# Side-chain swaps in a minibinder for a DUF1330 protein

The target is a DUF1330 domain-containing protein from Alphaproteobacteria.

Target sequence: MASINPTRGQFAALRDVPQDAPVLMINLLRFNKVAEYAAGDPESGAAPVSGETAYGRYAAETLEIVLAAGGSQDWIGKPMLTVIGPGDEAWDHAFVARYPSSRAFMDMVKNPDYQRAVRHRNAATADSRLICCAEAAPGKTFLAGSSE

Starting binder: MSRRESRRLDRYLRQAMFRMIMYVFTHKVDPNDEEAAKEKMKRVSPALRKLLGNSGYDEKEVEEILAEAEKEFLRRLRRRR

The two are predicted to dock like this:
Amino acid sequence: MASINPTRGQFAALRDVPQDAPVLMINLLRFNKVAEYAAGDPESGAAPVSGETAYGRYAAETLEIVLAAGGSQDWIGKPMLTVIGPGDEAWDHAFVARYPSSRAFMDMVKNPDYQRAVRHRNAATADSRLICCAEAAPGKTFLAGSSE
Amino acid sequence: MSRRESRRLDRYLRQAMFRMIMYVFTHKVDPNDEEAAKEKMKRVSPALRKLLGNSGYDEKEVEEILAEAEKEFLRRLRRRR
């Protein structure tokens, strides 16, 4: 089952995350080969584009909104293969976004301009994960030897 | 006292980053309105630099790709009539 957008309950649960520290949002995305715009979307009548292109439209429409929310990207990776997971699971894009709080992320998502741009992300995305994490203190790990 | 080493962009990431930047430059811009197009590029280039610059990749490579995209975008605008 594909996961593209949060459920209402998943989104609401962000209110219960501590608000006095930044959040790190782990993103995994798999793109449709061809973007799948909804019927009635202006793009559904245009020449087909890749899912990656549609995601670029979403990125373009949200860039300034993300920055106004205090967002940044702490890490970008190129997924090469899934070592542990469902048998044929594959990801196309991986990154970690930072926001000053879960509230900042929630307010960004509620922005009507952001919501309008989501149509491009929906068209682009075959499957995704978005996981909200607390950041460990700099230099700390679960394992010894990293705290200097 | 180790200096954190920036990761170099591979070919895939360079191509994807270039395409994304070009999409940002061209999105919702009338290609026949050169002044508006240039203004948007100048407005969004610092935003792209900031968003991408915190990724831990080689900052000089990110700047080079951004500059290449700016040059290509301006070249495309000059070809339009």
């Amino acid at each position: 089952m594909a996961s593209i957008n949060p459920t209402r309950g998943q989104f609401a649960a962000l209110r219960d995350v501590p608000q006095d520290a930044p959040v790190l949002m782990i993103n995994l995305l798999r793109f449709n080969k061809v973007a799948e715009y909804a019927a009635g979307d202006p793009e559904s009548g245009a020449a087909p584009v890749s899912g990656e292109t549609a995601y670029g439209r979403y990125a373009a429409e949200t860039l300034e909104i993300v920055l106004a929310a205090g967002g940044s990207q702490d890490w970008i990776g190129k997924p090469m293969l899934t070592v542990i997971g469902p048998g044929d699971e594959a990801w196309d894009h991986a990154f970690v976004a930072r926001y000053p709080s879960s509230r900042a992320f929630m307010d960004m998502v509620k922005n009507p301009d952001y919501q309008r741009a989501v149509r491009h992300r929906n068209a682009a995305t075959a499957d995704s994960r978005l996981i909200c994490c607390a950041e460990a203190a700099p230099g700390k790990t679960f394992l010894a030897g990293s705290s200097e | 006292m180790s200096r954190r080493e920036s990761r170099r962009l591979d070919r895939y990431l360079r191509q994807a980053m270039f395409r994304m930047i070009m999409y940002v430059f061209t999105h919702k811009v009338d290609p026949n309105d050169e002044e508006a197009a240039k203004e948007k590029m100048k407005r969004v280039s610092p935003a792209l630099r900031k968003l991408l610059g915190n990724s831990g990749y080689d900052e000089k490579e990110v700047e080079e790709i951004l500059a290449e995209a700016e040059k290509e975008f301006l070249r495309r605008l000059r070809r339009r009539r």

All structures and binding outcomes here were computed, not measured.

## Trial 1: H27V

H27V reduced predicted binding. The binder's loop residue His27 had rested against the target's Arg57, Ala60 and Glu61, hydrogen-bonding to Glu61. Valine's side chain cannot make that bond, which may explain why the model could no longer place the binder reliably. The starting design remained the parent, the running best.

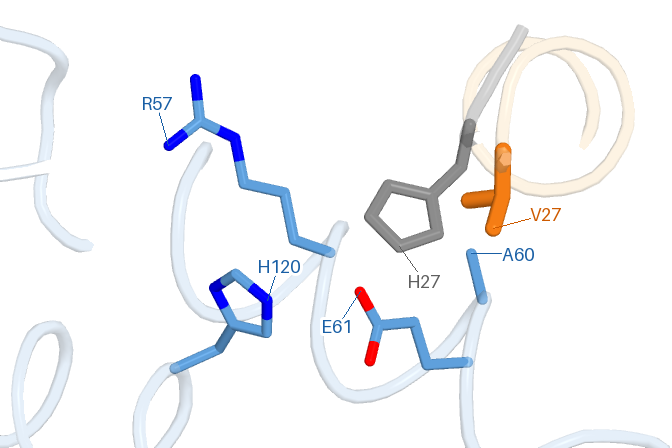
H27V near target Arg57, Ala60 and Glu61, with the old side chain gray, the new one orange and the target's residues blue. Only one of the repeated predictions is pictured each time, with dashes for its possible hydrogen bonds; the text goes by what most predictions agree on, which may be fewer bonds.

## Trial 2: R7A + L51M

With R7A + L51M, the modelled interaction got weaker. Binder Arg7, in helix 1, had only grazed target Trp75, while Leu51, in helix 2, lay against target Leu63, Ser72 and Gln73. Flexible methionine may have fitted less well, but the pose was uncertain and either swap could be responsible.

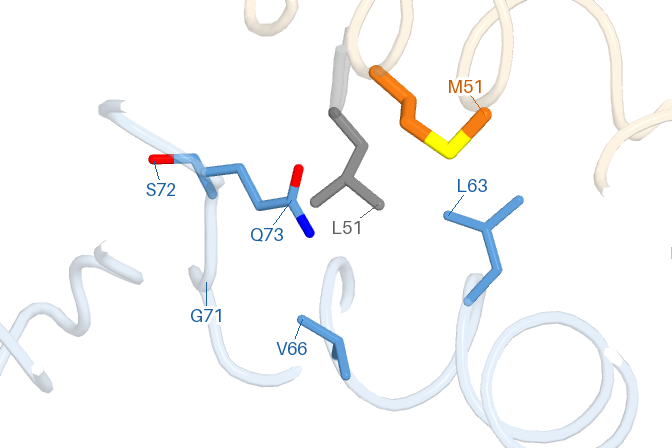
L51M beside target Leu63, Val66, Ser72 and Gln73.

## Trial 3: A16W + V44N

A16W + V44N was a predicted loss. Binder Ala16 had no consistent target contact, and Val44 merely brushed target Leu63 and Glu64. The pair added bulk to helix 1 and polarity to helix 2, but no dependable pose emerged to show which mattered.

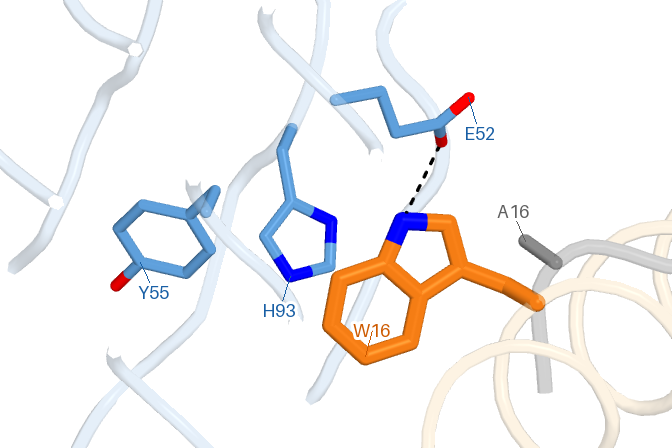
A16W near target Glu52, Tyr55 and His93.

## Trial 4: M20H

M20H made the design less likely to bind, by the model. Binder Met20, in helix 1, had no lasting hold on the target, and the variant's placement was uncertain, so contacts do not explain the result.

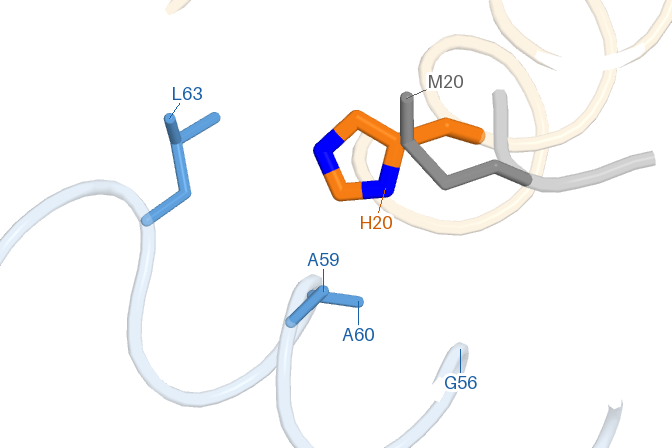
M20H near target Gly56, Ala59, Ala60 and Leu63.

## Trial 5: R19A + H27I

R19A + H27I was inferior by the score. Binder Arg19, in helix 1, had formed a salt bridge with target Glu52, and His27 a hydrogen bond with target Glu61. Neither nonpolar replacement can serve a carboxylate that way, and the binding mode became unclear.

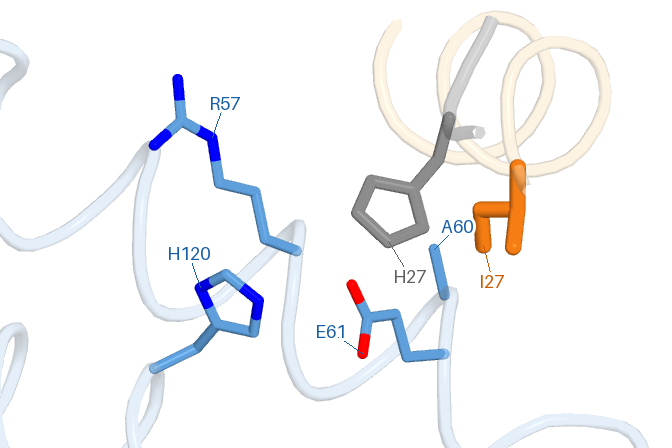
H27I beside target Arg57, Ala60 and Glu61.

## Trial 6: R19A

R19A alone reduced predicted binding, leaving no trustworthy pose. Alanine has neither the reach nor the charge to pair with target Glu52, so the binder's salt bridge there was probably a useful anchor.

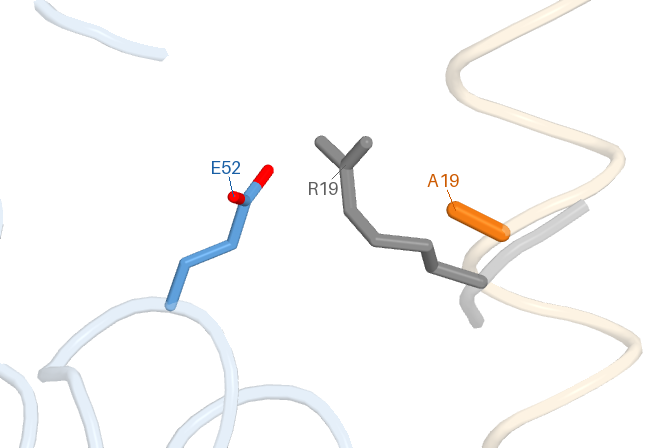
R19A opposite target Glu52.

## Trial 7: R19A + H27E

The modelled interaction weakened with R19A + H27E. Besides giving up the bridge to target Glu52, the binder now carried an acid where histidine had bonded to target Glu61. Repulsion is plausible, but the pose was unresolved and R19A had already hurt on its own.

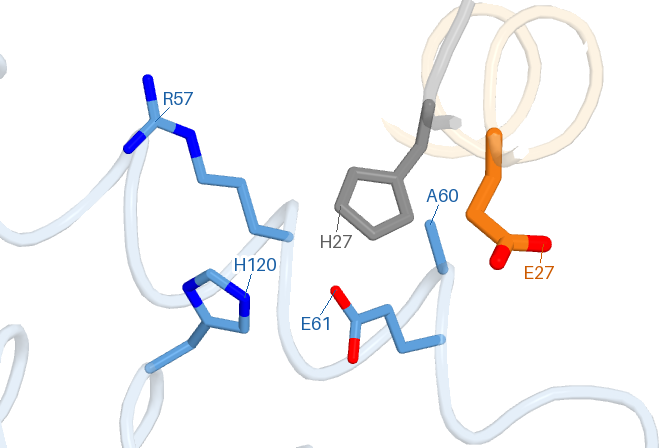
H27E near target Arg57, Ala60 and Glu61.

## Trial 8: Y12W + H27E

Y12W + H27E came out as a predicted loss. Binder Tyr12, in helix 1, had leaned on target Lys78. Tryptophan is a larger ring for that spot, while glutamate again replaced the partner of target Glu61. With the complex in doubt, their effects could not be separated. The starting design was still the parent.

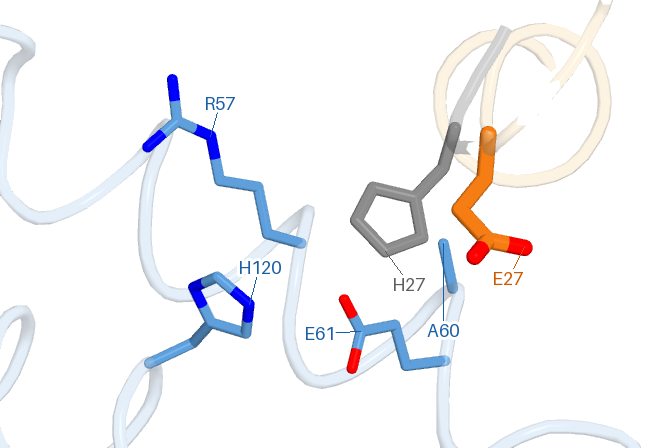
H27E alongside target Arg57, Glu61 and His120.

## Trial 9: L48V + S55G

L48V + S55G improved predicted binding and became the parent. In binder helix 2, Leu48 had pressed on target Leu63, which valine only grazed. Ser55 had touched target Ile76 and made a backbone hydrogen bond with Gln73, whereas glycine just skimmed Gln73 and Asp74.

Both positions lost contact, yet binder Leu13 now reached target Gly77. Smaller residues may have let the binder settle differently, though neither swap was tested alone.

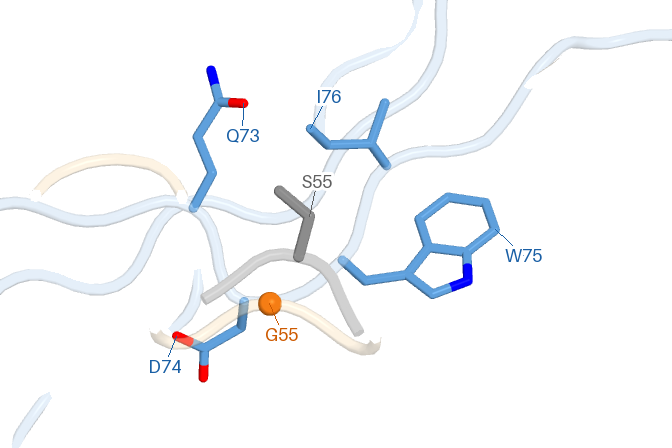
S55G beside target Gln73, Asp74, Trp75 and Ile76.

## Trial 10: Y23D + H27R

Y23D + H27R brought a large predicted loss. Binder Tyr23, in helix 1, had covered target Glu52, Thr53 and Gly56; aspartate offers no ring and brings negative charge toward Glu52. Arginine at binder position 27 could in principle pair with target Glu61, but the combination had no convincing placement.

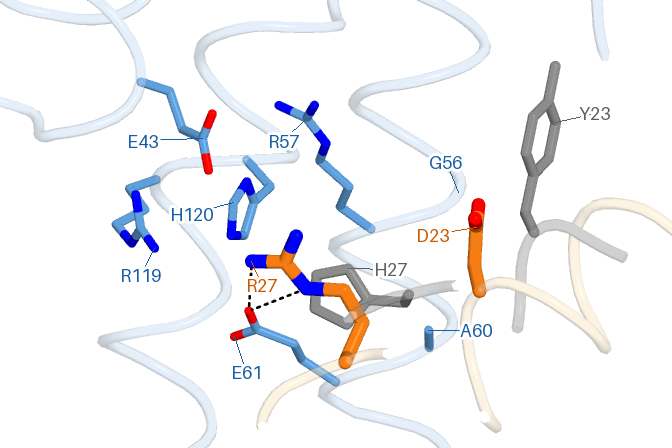
Y23D and H27R near target Gly56, Arg57, Ala60 and Glu61.

## Trial 11: G55K

After G55K, the modelled interaction was much weaker. Binder Gly55 had sat lightly against target Gln73 and Asp74. Lysine might seem a natural partner for that aspartate, but no reliable pose resulted. A long side chain may not fit so close to the target's strand.

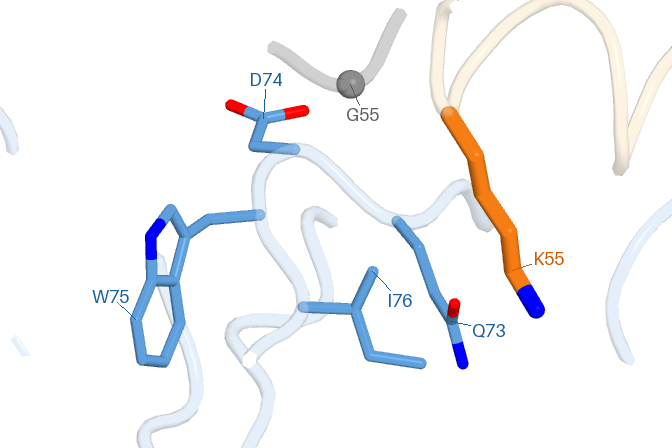
G55K next to target Gln73, Asp74, Trp75 and Ile76.

## Trial 12: L13V + L52Y

L13V + L52Y gave a large predicted gain, and both swaps were carried forward. Binder position 13, in helix 1, traded contact with target Gly77 for Ile76, a good hydrophobic match for valine. In helix 2, Leu52 had scarcely reached target Gln73 and Ile76, but tyrosine's broad ring lay against both.

Binder Met20 also met target Tyr55 and Ala59. Fuller packing probably helped, although the credit belongs to the pair.

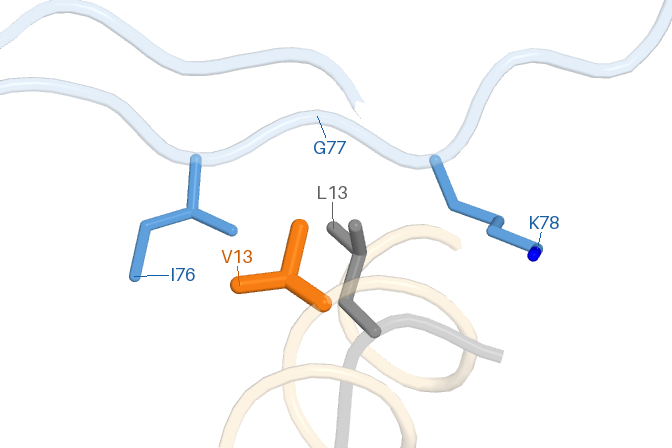
L13V near target Ile76, Gly77 and Lys78.

## Trial 13: Y23D + L51F

Y23D + L51F left the design far less likely to bind, by the model, and its position uncertain. In this parent, binder Tyr23 hydrogen-bonded to target Glu52, which aspartate would tend to repel. Binder Leu51 nestled among target Leu63, Leu67, Ser72 and Gln73, where phenylalanine may be too bulky. Both Y23D designs lost heavily, but each included another swap.

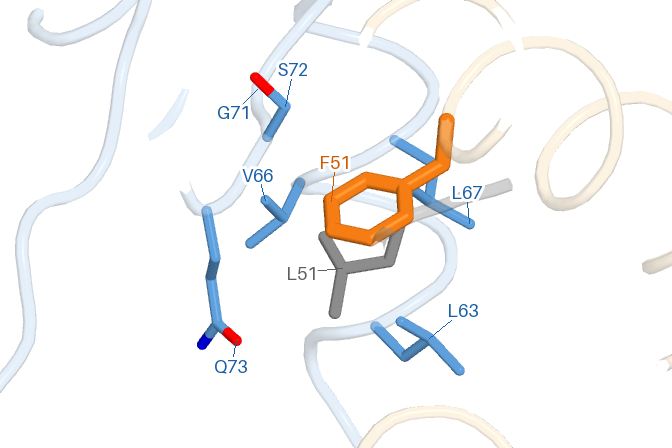
L51F among target Leu63, Val66, Leu67, Ser72 and Gln73.

## Trial 14: A16Q + M41I

A16Q + M41I was superior by the score and became the parent. Binder Ala16 had hardly reached target Ile76, and the longer glutamine rested against it. Position 41, in binder helix 2, had no regular target contact before or after. The added reach may have helped, though it was not isolated, and binder Tyr57 lost its contact with target Trp75.

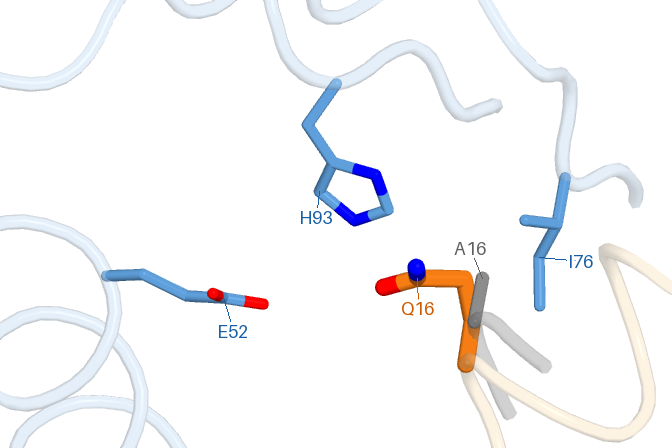
A16Q near target Glu52, Ile76 and His93.

## Trial 15: L51I

L51I strengthened the modelled interaction and was kept. Binder Leu51 had contacted target Leu63, Leu67, Ser72 and Gln73. Isoleucine held both leucines, traded Ser72 for Val66, and made a backbone hydrogen bond with Gln73. Binder Arg43 also regained a salt bridge with target Glu64. Branching nearer the backbone apparently suited this hydrophobic patch on the target's helix.

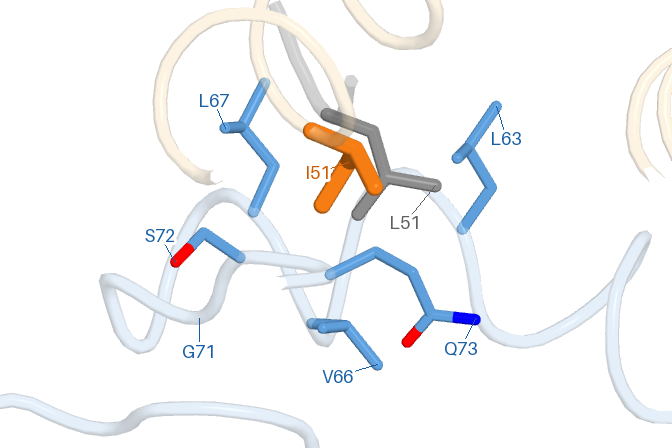
L51I against target Leu63, Val66, Leu67 and Gln73.

## Trial 16: H27V + I51L

Predicted binding fell sharply with H27V + I51L. Binder Val27 still touched target Ala60 and Glu61, but lost Arg57 and the hydrogen bond. Leu51 gave up target Val66 and the backbone bond to Gln73.

Binder Lys28 also lost its salt bridge to target Glu61, while binder Tyr12 and Tyr52 let go of target Gly77 and Gln73, respectively. Earlier single swaps had favored both histidine and isoleucine, so both changes probably contributed.

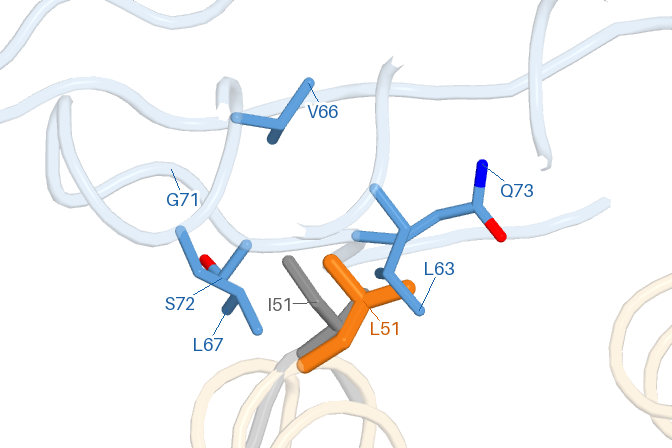
I51L among target Leu63, Val66, Leu67, Ser72 and Gln73.

## Trial 17: H27D

H27D reduced predicted binding. Binder Asp27 kept contact with target Ala60 but lost Arg57, and its negative charge sat near Glu61 in place of the hydrogen bond. That likely outweighed added contacts from binder Gln16 to target His93 and from binder Tyr52 to target Ile76. Binder Tyr12 also slipped off target Gly77.

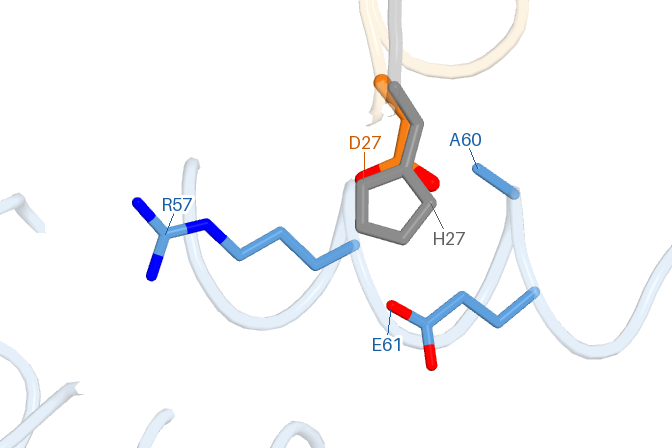
H27D beside target Arg57, Ala60 and Glu61.

## Trial 18: Y12Q + G55F

Y12Q + G55F was far inferior by the score. Binder Tyr12 had lain across target Gly77 and Lys78, whereas glutamine found no stable contact. Binder Gly55 had skimmed target Ser72, Gln73 and Asp74; phenylalanine met Ile76 instead, with the binder in a different pose. Losing one ring or accommodating the other could have driven the shift.

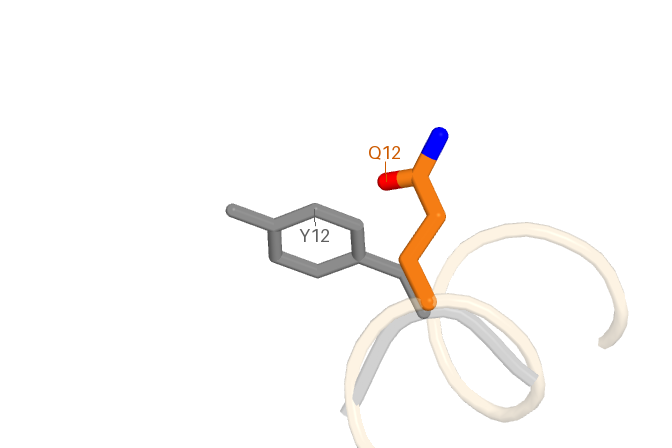
Y12Q with the old binder laid onto the new pose, where no target residue is close enough to be drawn.

## The final design

The best design came from trial 15 and carried L13V + A16Q + M41I + L48V + L51I + L52Y + S55G. Its predicted binding was far better than the start's, and its interface was modelled with confidence.

Final binder: MSRRESRRLDRYVRQQMFRMIMYVFTHKVDPNDEEAAKEKIKRVSPAVRKIYGNGGYDEKEVEEILAEAEKEFLRRLRRRR

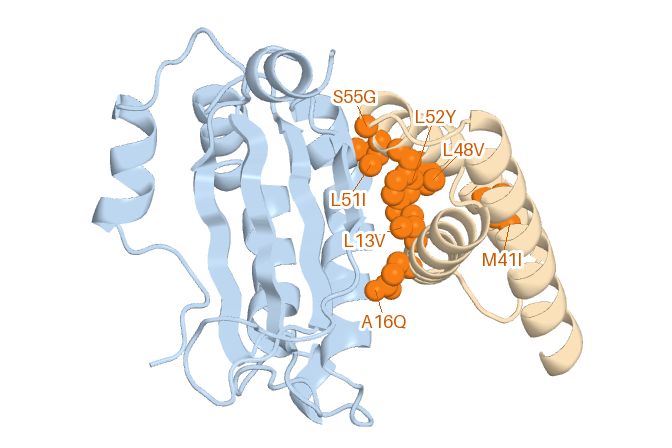
The whole final complex, with the target pale blue, the binder pale orange and the side chains that differ from the start as orange spheres.

## What this target wants from a binder

Along the target's helix, the predictions favor partners for the glutamates: binder Arg19 for Glu52, His27 and Lys28 for Glu61, and Arg43 for Glu64. Single swaps supported Arg19 and His27, and every design replacing that histidine fared worse. Binder Tyr23 supplied a ring over target Thr53 and Gly56, with a hydrogen bond to Thr53.

The target's Leu63, Val66 and Leu67 patch suited isoleucine at binder position 51, flanked by binder Val24, Ala47 and Lys50. Along the target's strand and following loop, the favored design set Tyr52 against Gln73, gathered Val13, Met17 and Tyr57 around Ile76, and laid Tyr12 over Gly77 and Lys78. Binder Tyr57 also hydrogen-bonded to the backbone of target Ile76.

The predictions argue for keeping binder position 55 small, and against alanine at 19, histidine at 20, and acidic or aliphatic residues at 27. Aspartate at 23 also looks unfavorable, though it was only tried alongside other swaps.